Mutational analysis of a minibinder against ependymin

The target is ependymin from Cypriniformes, possibly a single domain of the protein, with the sequence: MRSFILIFISGLSCCISAQPRPCESPTLYVGSVSMTAADGIITSAASYSYDAHAQQIRFRNYMNVFNESITMDLLLLFQQGVMYEIDYSRLSCQKKVLESSFHPTRVPADAVFMGQVILGTMSVPGLGLLTNSWVGEIPEIQTQYMLTFTEFTCLPVSAMVFTPQTGWITFSFYNHLLGVQNPQDFVPPFFCPTAAPEEHLPKTNFLKAMRLSR

The starting design is a helical minibinder of 71 residues: RRDWDSFFDDDDDDLSSVQRIFVKLMLAFLADPIEFFYQLDRLVNRGRSPALRFLFSGNEEEFIEFLRRRR

Modelled complex:
């Protein structure tokens, strides 16, 4: 009788101890993101369309540093290996090489579950948003992070990144809609170049010398 | 193998390069979150962006003076 009770309690502990597992974001969605860095000297907001299946992102950003701002409109086509820097106000567009890797947004597999929180209120069903928080570190680059994702859909809610040299860099994610309502988000404007993309070239002397020696 | 280093390469070392690098960092977080962490370290901690290094030194007057010399 005691052995049966212990086995039953152990079985319940297994079921009760089931924690959320690290998850991956939806394949296709739109959202917004804000960032703050350098104690508020750097602030930014963007809206984006995200497609992890076709590996493409449209990103419209407003970036402020020391009260001087720019806007950027970027289209990244990872499978095609190109990106576009788009300026509708001038009807100009630069087509550049994109050799960067793509990995879907996710909670890192080795992140440690920290807990669940509800955004909004628990007082009325449907007015709260259940989220999971995760912590991790990358010791070789002196980096610590905390990530919060929604429980049900694994959408990002926040990210906080710390290094000794940068201090905190914080991200807030919001305004999510599943799916992409405007497929034109992933189509380059008509004034974009159709020829071979431009290379990303630094101004450093050794790379400039390598380019010229071709 | 794909390479994020060239994505962050910038011909300028001024305020506009700081703005562009951070736009690209936000994008890297979406497109390849692990690479975001390593590029942040590369750009700031390993001295690949002098403007970013000055920015995080915490001396606002020296950073503004650095930007004036670059104009």
């Amino acid at each position: 009788m005691r052995s049966f009770i212990l086995i039953f309690i152990s079985g319940l502990s297994c079921c009760i101890s089931a924690q959320p597992r690290p998850c991956e974001s939806p394949t296709l969605y739109v959202g917004s993101v804000s960032m703050t860095a350098a104690d508020g000297i750097i602030t930014s907001a963007a809206s984006y369309s995200y497609d992890a299946h076709a590996q493409q992102i449209r990103f419209r950003n407003y970036m402020n540093v020391f009260n001087e701002s720019i806007t950027m409109d970027l289209l990244l086509l990872f499978q095609q290996g190109v990106m576009y820097e788009i300026d509708y106000s001038r009807l100009s567009c630069q087509k550049k090489v994109l050799e960067s890797s793509f990995h879907p947004t996710r909670v890192p597999a080795d992140a440690v579950f920290m807990g669940q929180v509800i955004l909004g209120t628990m007082s009325v069903p449907g007015l709260g948003l259940l989220t999971n928080s995760w912590v991790g570190e990358i010791p070789e680059i002196q980096t610590q992070y905390m990530l919060t994702f929604t429980e049900f859909t694994c959408l990002p809610v926040s990210a906080m990144v710390f290094t000794p040299q940068t201090g905190w860099i914080t991200f807030s994610f919001y305004n999510h809609l599943l799916g992409v309502q405007n497929p034109q988000d992933f189509v380059p404007p008509f004034f974009c170049p159709t020829a071979a993309p431009e290379e990303h070239l630094p101004k450093t002397n050794f790379l400039k010398a390598m380019r010229l020696s071709r | 193998r794909r390479d994020w280093d060239s994505f962050f390469d910038d011909d300028d070392d001024d305020l506009s390069s700081v703005q562009r690098i951070f736009v690209k960092l936000m994008l890297a977080f979406l497109a390849d979150p692990i690479e975001f962490f390593y590029q942040l370290d590369r750009l700031v901690n390993r001295g690949r962006s002098p403007a970013l290094r000055f920015l995080f030194s915490g001396n606002e007057e020296e950073f503004i003076e650095f930007l004036r010399r670059r104009r």

The site is a largely hydrophobic face of target strands, bordered by loops. The binder's second helix lies across its center, on target Met35, Phe59, Met63 and Phe171. The first helix meets the target loop around Ser100, the third reaches target Ile138 and Val161, and the fourth and fifth cover an edge formed by target Ala38, Ile42 and Phe66. All structures and changes in binding described here are computed, not measured in the laboratory. Each variant mutates the current lead, initially the starting design.

The first variant combines D3Q and F37E. Binder Asp3 grazes target Glu99 and Ser100, while Phe37 rests on target Ile138, Thr143, Tyr145 and Val161. The pair is computed to be strongly unfavorable and is dropped. Glu37 meets only target Ile141 and Thr143, and the binder shifts. A carboxylate beside this mostly nonpolar patch is a plausible cause.

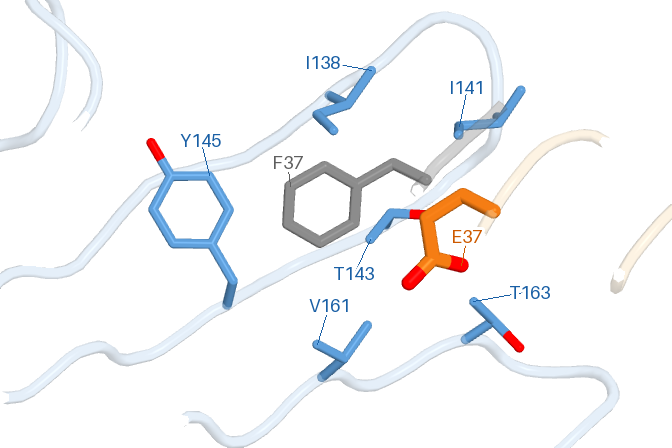
F37E near target Ile138, Thr143 and Tyr145, with the old side chain gray, the new one orange and target residues blue. Here and below, any dashes link polar atoms that lie close in one sampled model; a bond that most other predictions lack is treated as absent in the text.

The next mutations are M26Q and E60P. Met26, in the second helix, lies against target Val33, Met35, Ser44, Phe59 and Phe171, and Glu60 touches target Phe66. The predicted effect is positive, and this variant becomes the current lead. Gln26 retains much of the packing and adds a hydrogen bond to target Ser44, while Pro60 has no lasting contact. Pairing a hydroxyl within a nonpolar surface may help, although the proline could also contribute.

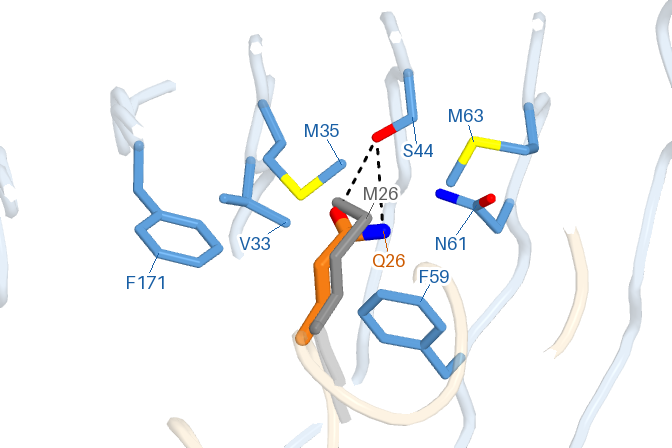
M26Q among target Met35, Ser44, Phe59 and Phe171.

L30H, N45Q and F56L follow. Binder Leu30 sits on target Tyr48 and Phe59, Asn45 on target Gln165, and Phe56 on target Ala38, Gln165 and Thr166. This variant is expected to be a much weaker binder. His30 loses target Phe59, Gln45 keeps its partner, and Leu56 holds only target Thr166. A polar imidazole may suit the aromatic center poorly, but its effect is not isolated.

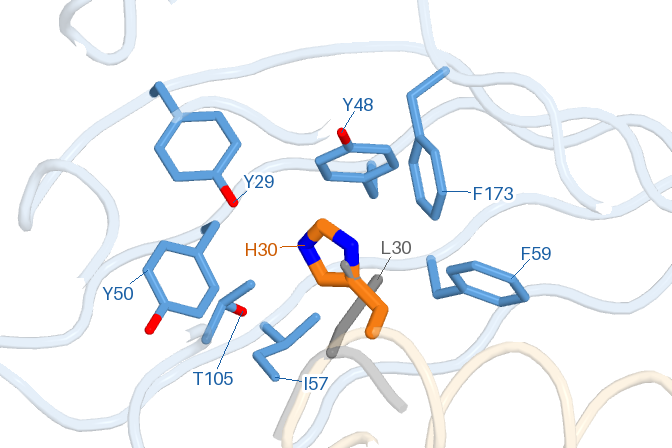
L30H beside target Tyr48, Phe59 and Thr105.

Another variant carries F29Y, L30F and L67Q. Binder Phe29 contacts target Leu147, Ala159 and Phe173, Leu30 lies on target Tyr48 and Phe59, and Leu67 touches target Phe66. The combination is computed to be unfavorable. Phe30 reaches additional target residues, including Val33 and Tyr50, but Tyr29 loses target Leu147, Gln67 loses its contact, and nearby binder residues give up packing. The larger side chains may disturb how the helix sits.

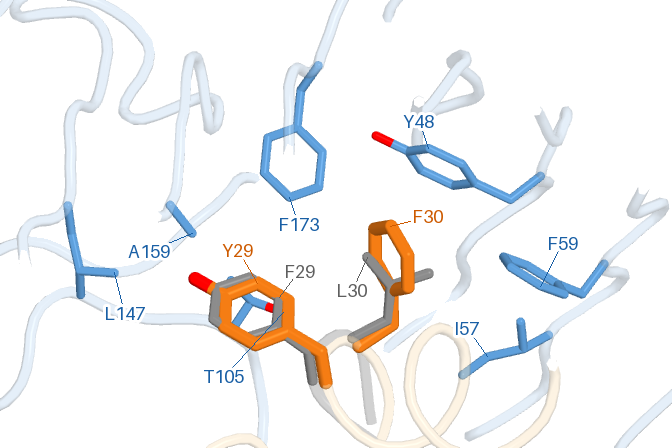
L30F and F29Y with target Tyr48, Phe59, Leu147 and Phe173.

D3Y, F63M and I64R alter the outer helices. Binder Asp3 forms a backbone hydrogen bond with target Glu99, and Phe63 and Ile64 both lean on target Phe66. The predicted effect is neutral, so the current lead stays. Tyr3 lies against target Glu99 and Ser100, while contact from positions 63 and 64 largely fades. These peripheral positions appear tolerant, unless gains and losses cancel.

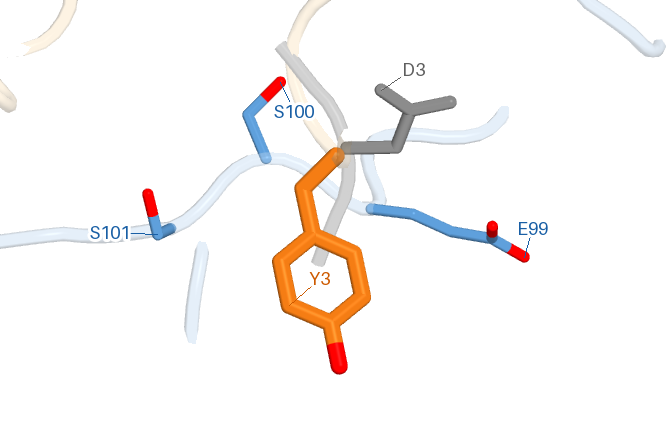
D3Y next to target Glu99, Ser100 and Ser101.

F7M, L27A and F36K each change a different helix. Binder Phe7 covers target Leu76, Met83 and Leu98; Leu27 covers target Ile57, Phe59, Leu74 and Leu76; and Phe36 covers target Val161 and Phe171. The predicted effect is strongly negative. No reliable bound arrangement emerges, so the new contacts are unknown. Shrinking a central side chain while placing a charge on a hydrophobic patch is probably costly.

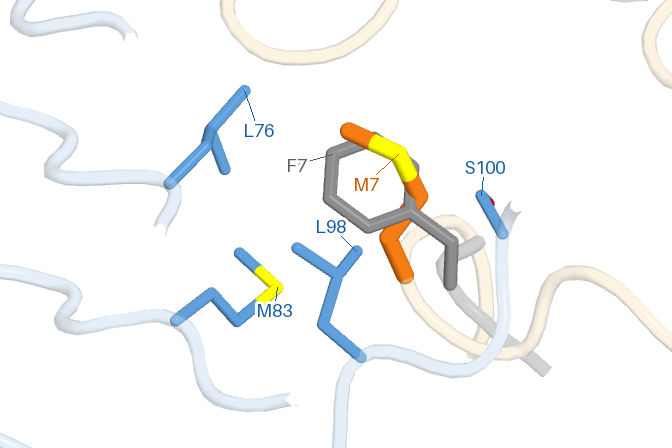
F7M with target Leu76, Met83 and Leu98.

The next variant pairs D12Y with F22K. Binder Asp12, in a loop, has no stable partner, whereas Phe22 nestles among target Met35, Ala37, Ile42 and Met63. A much weaker binder is expected. Tyr12 remains free, and Lys22 keeps only target Met35 while hydrogen bonding to the backbone of target Ile41. The binder shifts, probably because this greasy patch accommodates a charge poorly.

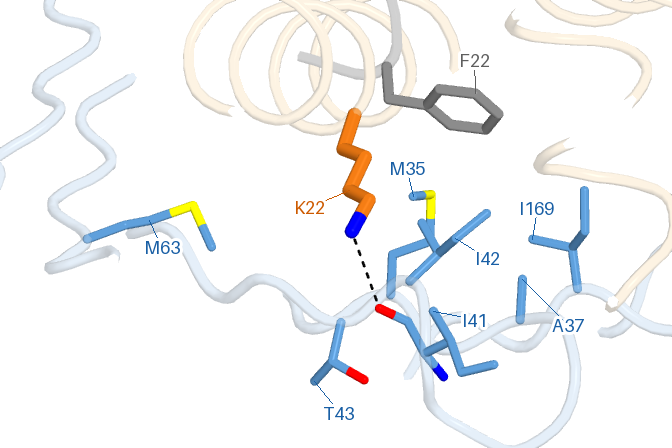
F22K among target Met35, Ile41, Ile42 and Met63.

D11E, L27M, F37L and I64N are introduced together. Binder Asp11 brushes target Leu201 and Ile64 touches target Phe66, while Leu27 and Phe37 occupy the patches around target Ile57 and Ile138, respectively. The set is computed to be unfavorable. Leu37 keeps the same partners, Met27 loses target Ile57, and Glu11 and Asn64 make only glancing contact. Flexible methionine may fit less snugly than leucine, though any of the mutations could contribute.

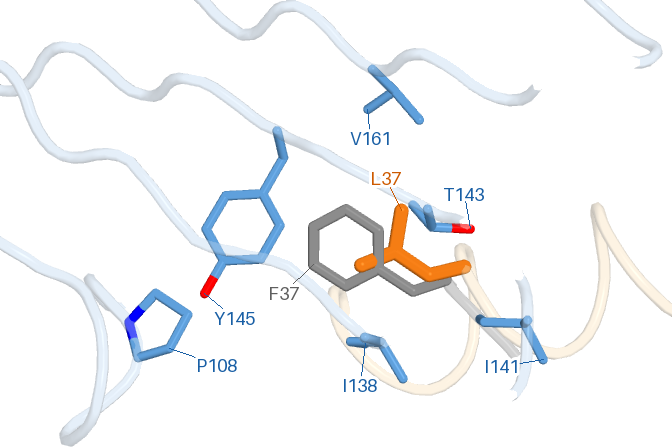
F37L against target Ile138, Thr143, Tyr145 and Val161.

F29E and F63M replace two aromatic rings, the first on target Leu147, Ala159 and Phe173 and the second on target Phe66. The predicted effect is strongly negative, and the binder cannot be placed with confidence. Since F63M appeared earlier in a neutral variant, burial of the Glu29 charge is the likelier cause.

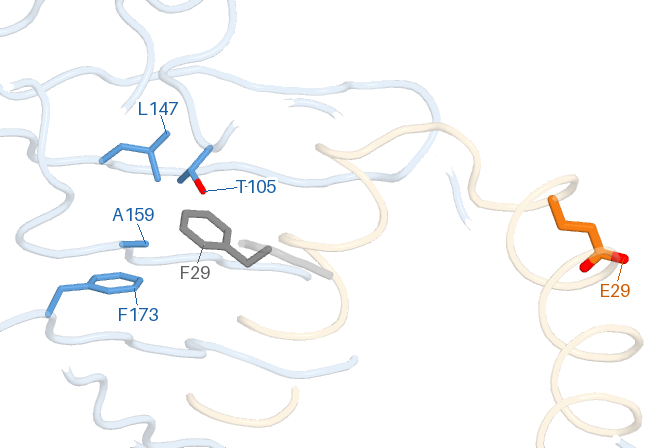
F29E, overlaid on the earlier design's pose, near target Leu147, Ala159 and Phe173.

D11L, Q19I, L55N and F56S come next. Binder Asp11 skims target Leu201, while Gln19 lies on target Met63, Val65 and Ile70 and hydrogen bonds to the backbone of target Glu68. In the fourth helix, Leu55 contacts target Ala38, Ile41 and Ile42, and Phe56 spans target Ala38, Gln165 and Thr166. The variant is computed to be strongly unfavorable, with no dependable model of the complex. Removing both a hydrogen-bonding amide and two hydrophobic side chains could account for this.

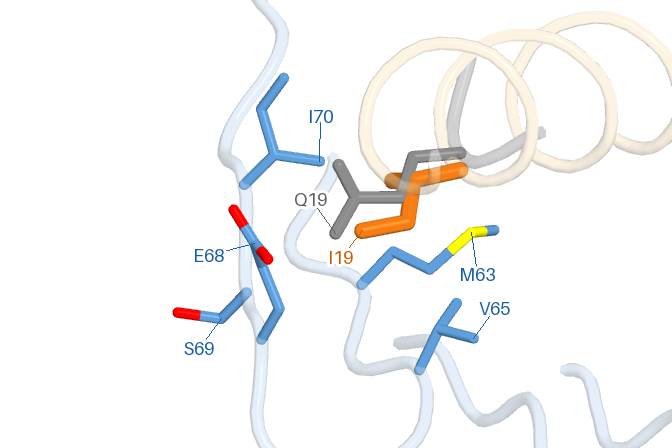
Q19I with target Met63, Val65, Glu68 and Ile70.

A further variant contains S16E, F22L, I34E and F37P. Binder Ser16 has no persistent contact and Ile34 touches target Pro108, while Phe22 and Phe37 fill the patches around target Ile42 and Ile138. It is expected to be a stronger binder and becomes the current lead. Leu22 retains target Ile42 and Met63, Pro37 retains only target Ile138, and both glutamates make marginal contact. This reduced packing does not explain the gain, but it suggests that neither ring is essential.

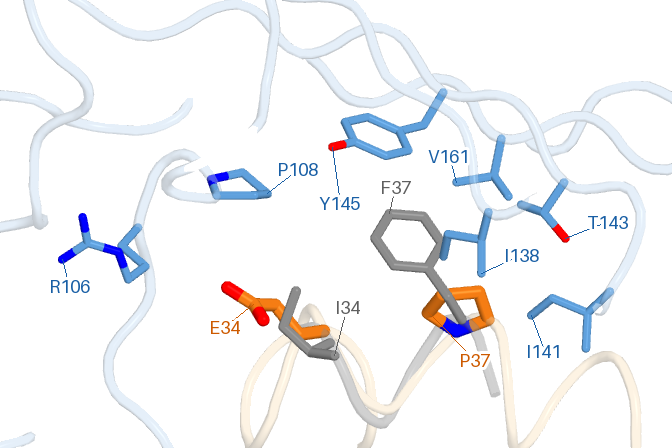
F37P and I34E near target Arg106, Pro108 and Ile138.

D10S, L55A and F63Q are made on this background. Binder Asp10 has no regular partner, Leu55 now contacts target Ile42, Val65 and Phe66, and Phe63 also meets target Phe66. The predicted effect is negative. Ser10 stays free and Gln63 still reaches target Phe66, but Ala55 only grazes the surface, suggesting that alanine is too short for this hydrophobic edge.

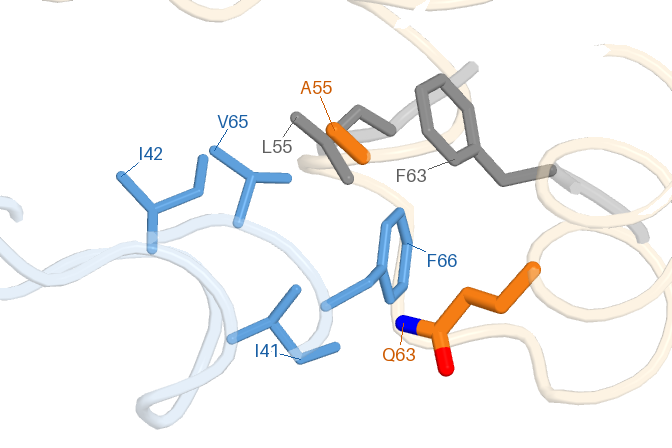
L55A and F63Q beside target Ile42, Val65 and Phe66.

R2L and D5Q lie in the first helix, where Arg2 touches target Ser100 and Ser101 and Asp5 has no lasting contact. Predicted binding is essentially unchanged, and the current lead is retained. Neither new residue engages the target, but binder Trp4 trades target Ser101 for Leu76 and Phe78, which may compensate.

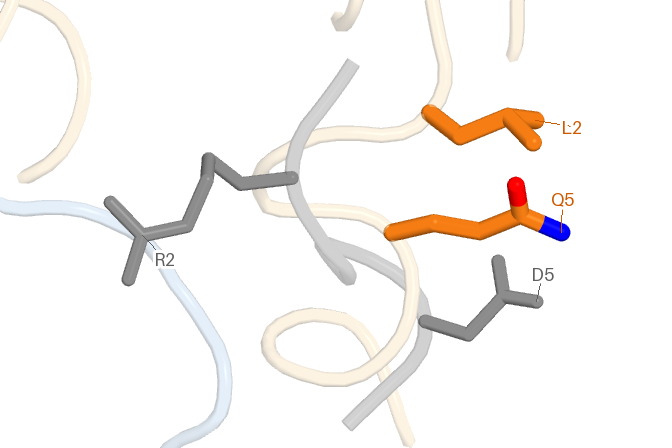
R2L and D5Q, with the old binder overlaid on the new pose and no target residue close enough to draw.

The next set is P33A, D41K and F56I. Binder Pro33 touches target Thr105, Asp41 touches target Ile141, and Phe56 now spans target Ala37, Ala38, Ile42, Thr166 and Ile169. It is computed to be strongly unfavorable. Ala33 loses contact, Lys41 keeps its partner, and Ile56 reaches only target Thr166. Uncompensated loss of packing may be responsible, perhaps along with the loss of proline's rigidity.

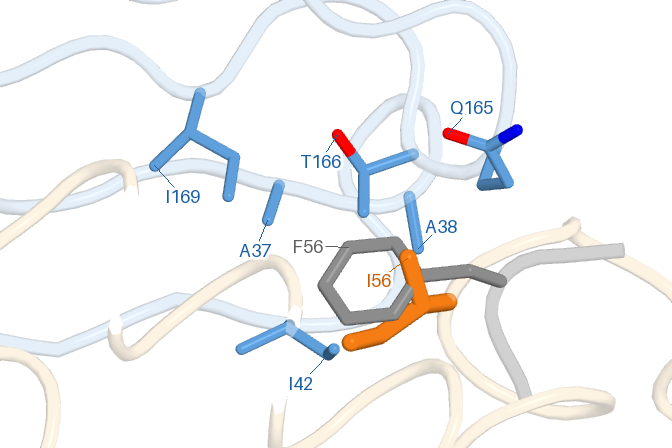
F56I among target Ala38, Ile42, Thr166 and Ile169.

D32N, F56L and P60W are then combined. Asp32, in a binder loop, hydrogen bonds to target Ser101 and His103, Phe56 covers the patch just described, and Pro60 now touches target Phe66. The predicted effect is positive, making this the current lead. Asn32 bonds to both the side chain and backbone of target Ser101. Leu56 keeps only target Ile42 and Thr166, but Trp60 spreads over target Ala38, Ile41 and Phe66. The indole may replace packing given up at position 56, a compensation the earlier F56L variant lacked.

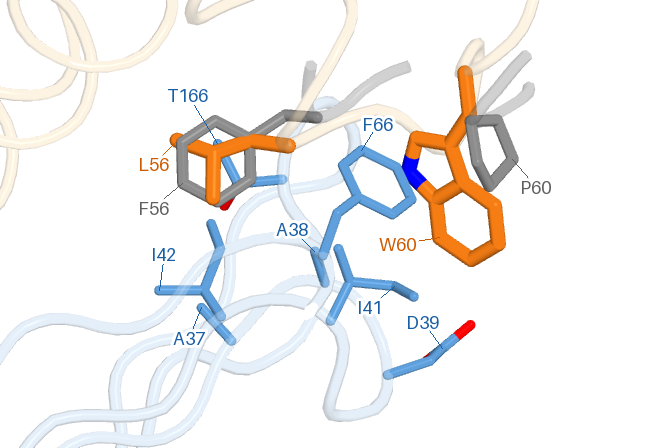
F56L and P60W with target Ala38, Ile41, Ile42 and Phe66.

L15P and Q19I are tested with the reversion N32D. Binder Leu15 rests on target Val65 and Glu68, Gln19 bonds to the backbones of target Met63 and Glu68, and Asn32 bonds to target Ser101. A weaker binder is expected. Pro15 loses contact, Ile19 preserves packing without the hydrogen bonds, and Asp32 recovers its former contacts. The lost bonds offer one likely reason, and proline may also disturb the second helix.

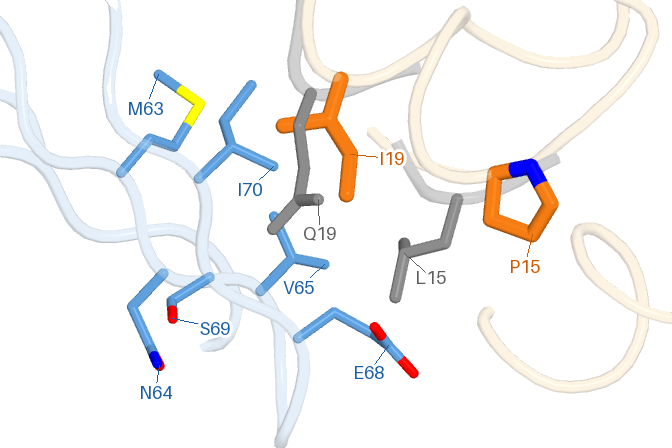
Q19I and L15P beside target Met63, Val65, Glu68 and Ile70.

The best design therefore carries S16E, F22L, M26Q, D32N, I34E, F37P, F56L and P60W. Its interface is modelled with confidence, and it is expected to be a much stronger binder than the starting design. Its sequence is: RRDWDSFFDDDDDDLESVQRILVKLQLAFLANPEEFPYQLDRLVNRGRSPALRFLLSGNWEEFIEFLRRRR

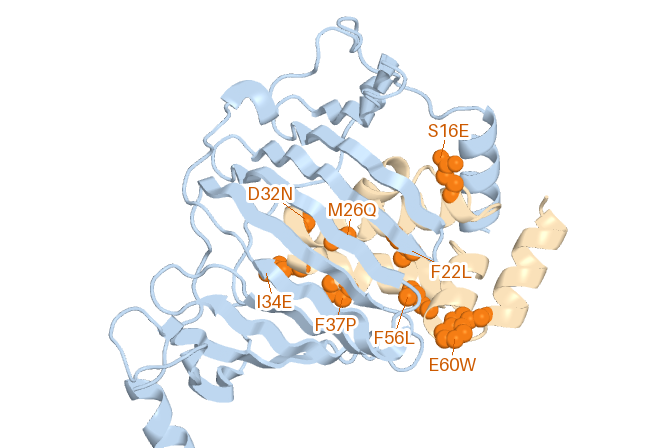
The final complex, with the target pale blue, the binder pale orange and side chains that differ from the start as orange spheres.

Because the mutations came in groups, preferences at single positions remain inferences. The predictions favor a second helix that carries the interface with well-fitted hydrophobic side chains: binder Leu22, Val23, Leu27, Phe29 and Leu30, supported from neighboring helices by Phe7 and Phe36. Polar groups are favored where they find partners, with binder Gln19 bonding to the target backbone, Gln26 to target Ser44 and Asn61, and Asn32 to target Ser101. The edge around target Ile42 and Phe66 appears to need nonpolar bulk, supplied by binder Leu55, Leu56 and Trp60, whereas binder positions 2, 3, 5, 63 and 64 seem more permissive. The predictions argue against charges at binder positions 22, 29, 36 and 37, histidine or phenylalanine at 30, removal of the amide at 19, and trimming 55 or 56 without replacing the lost packing.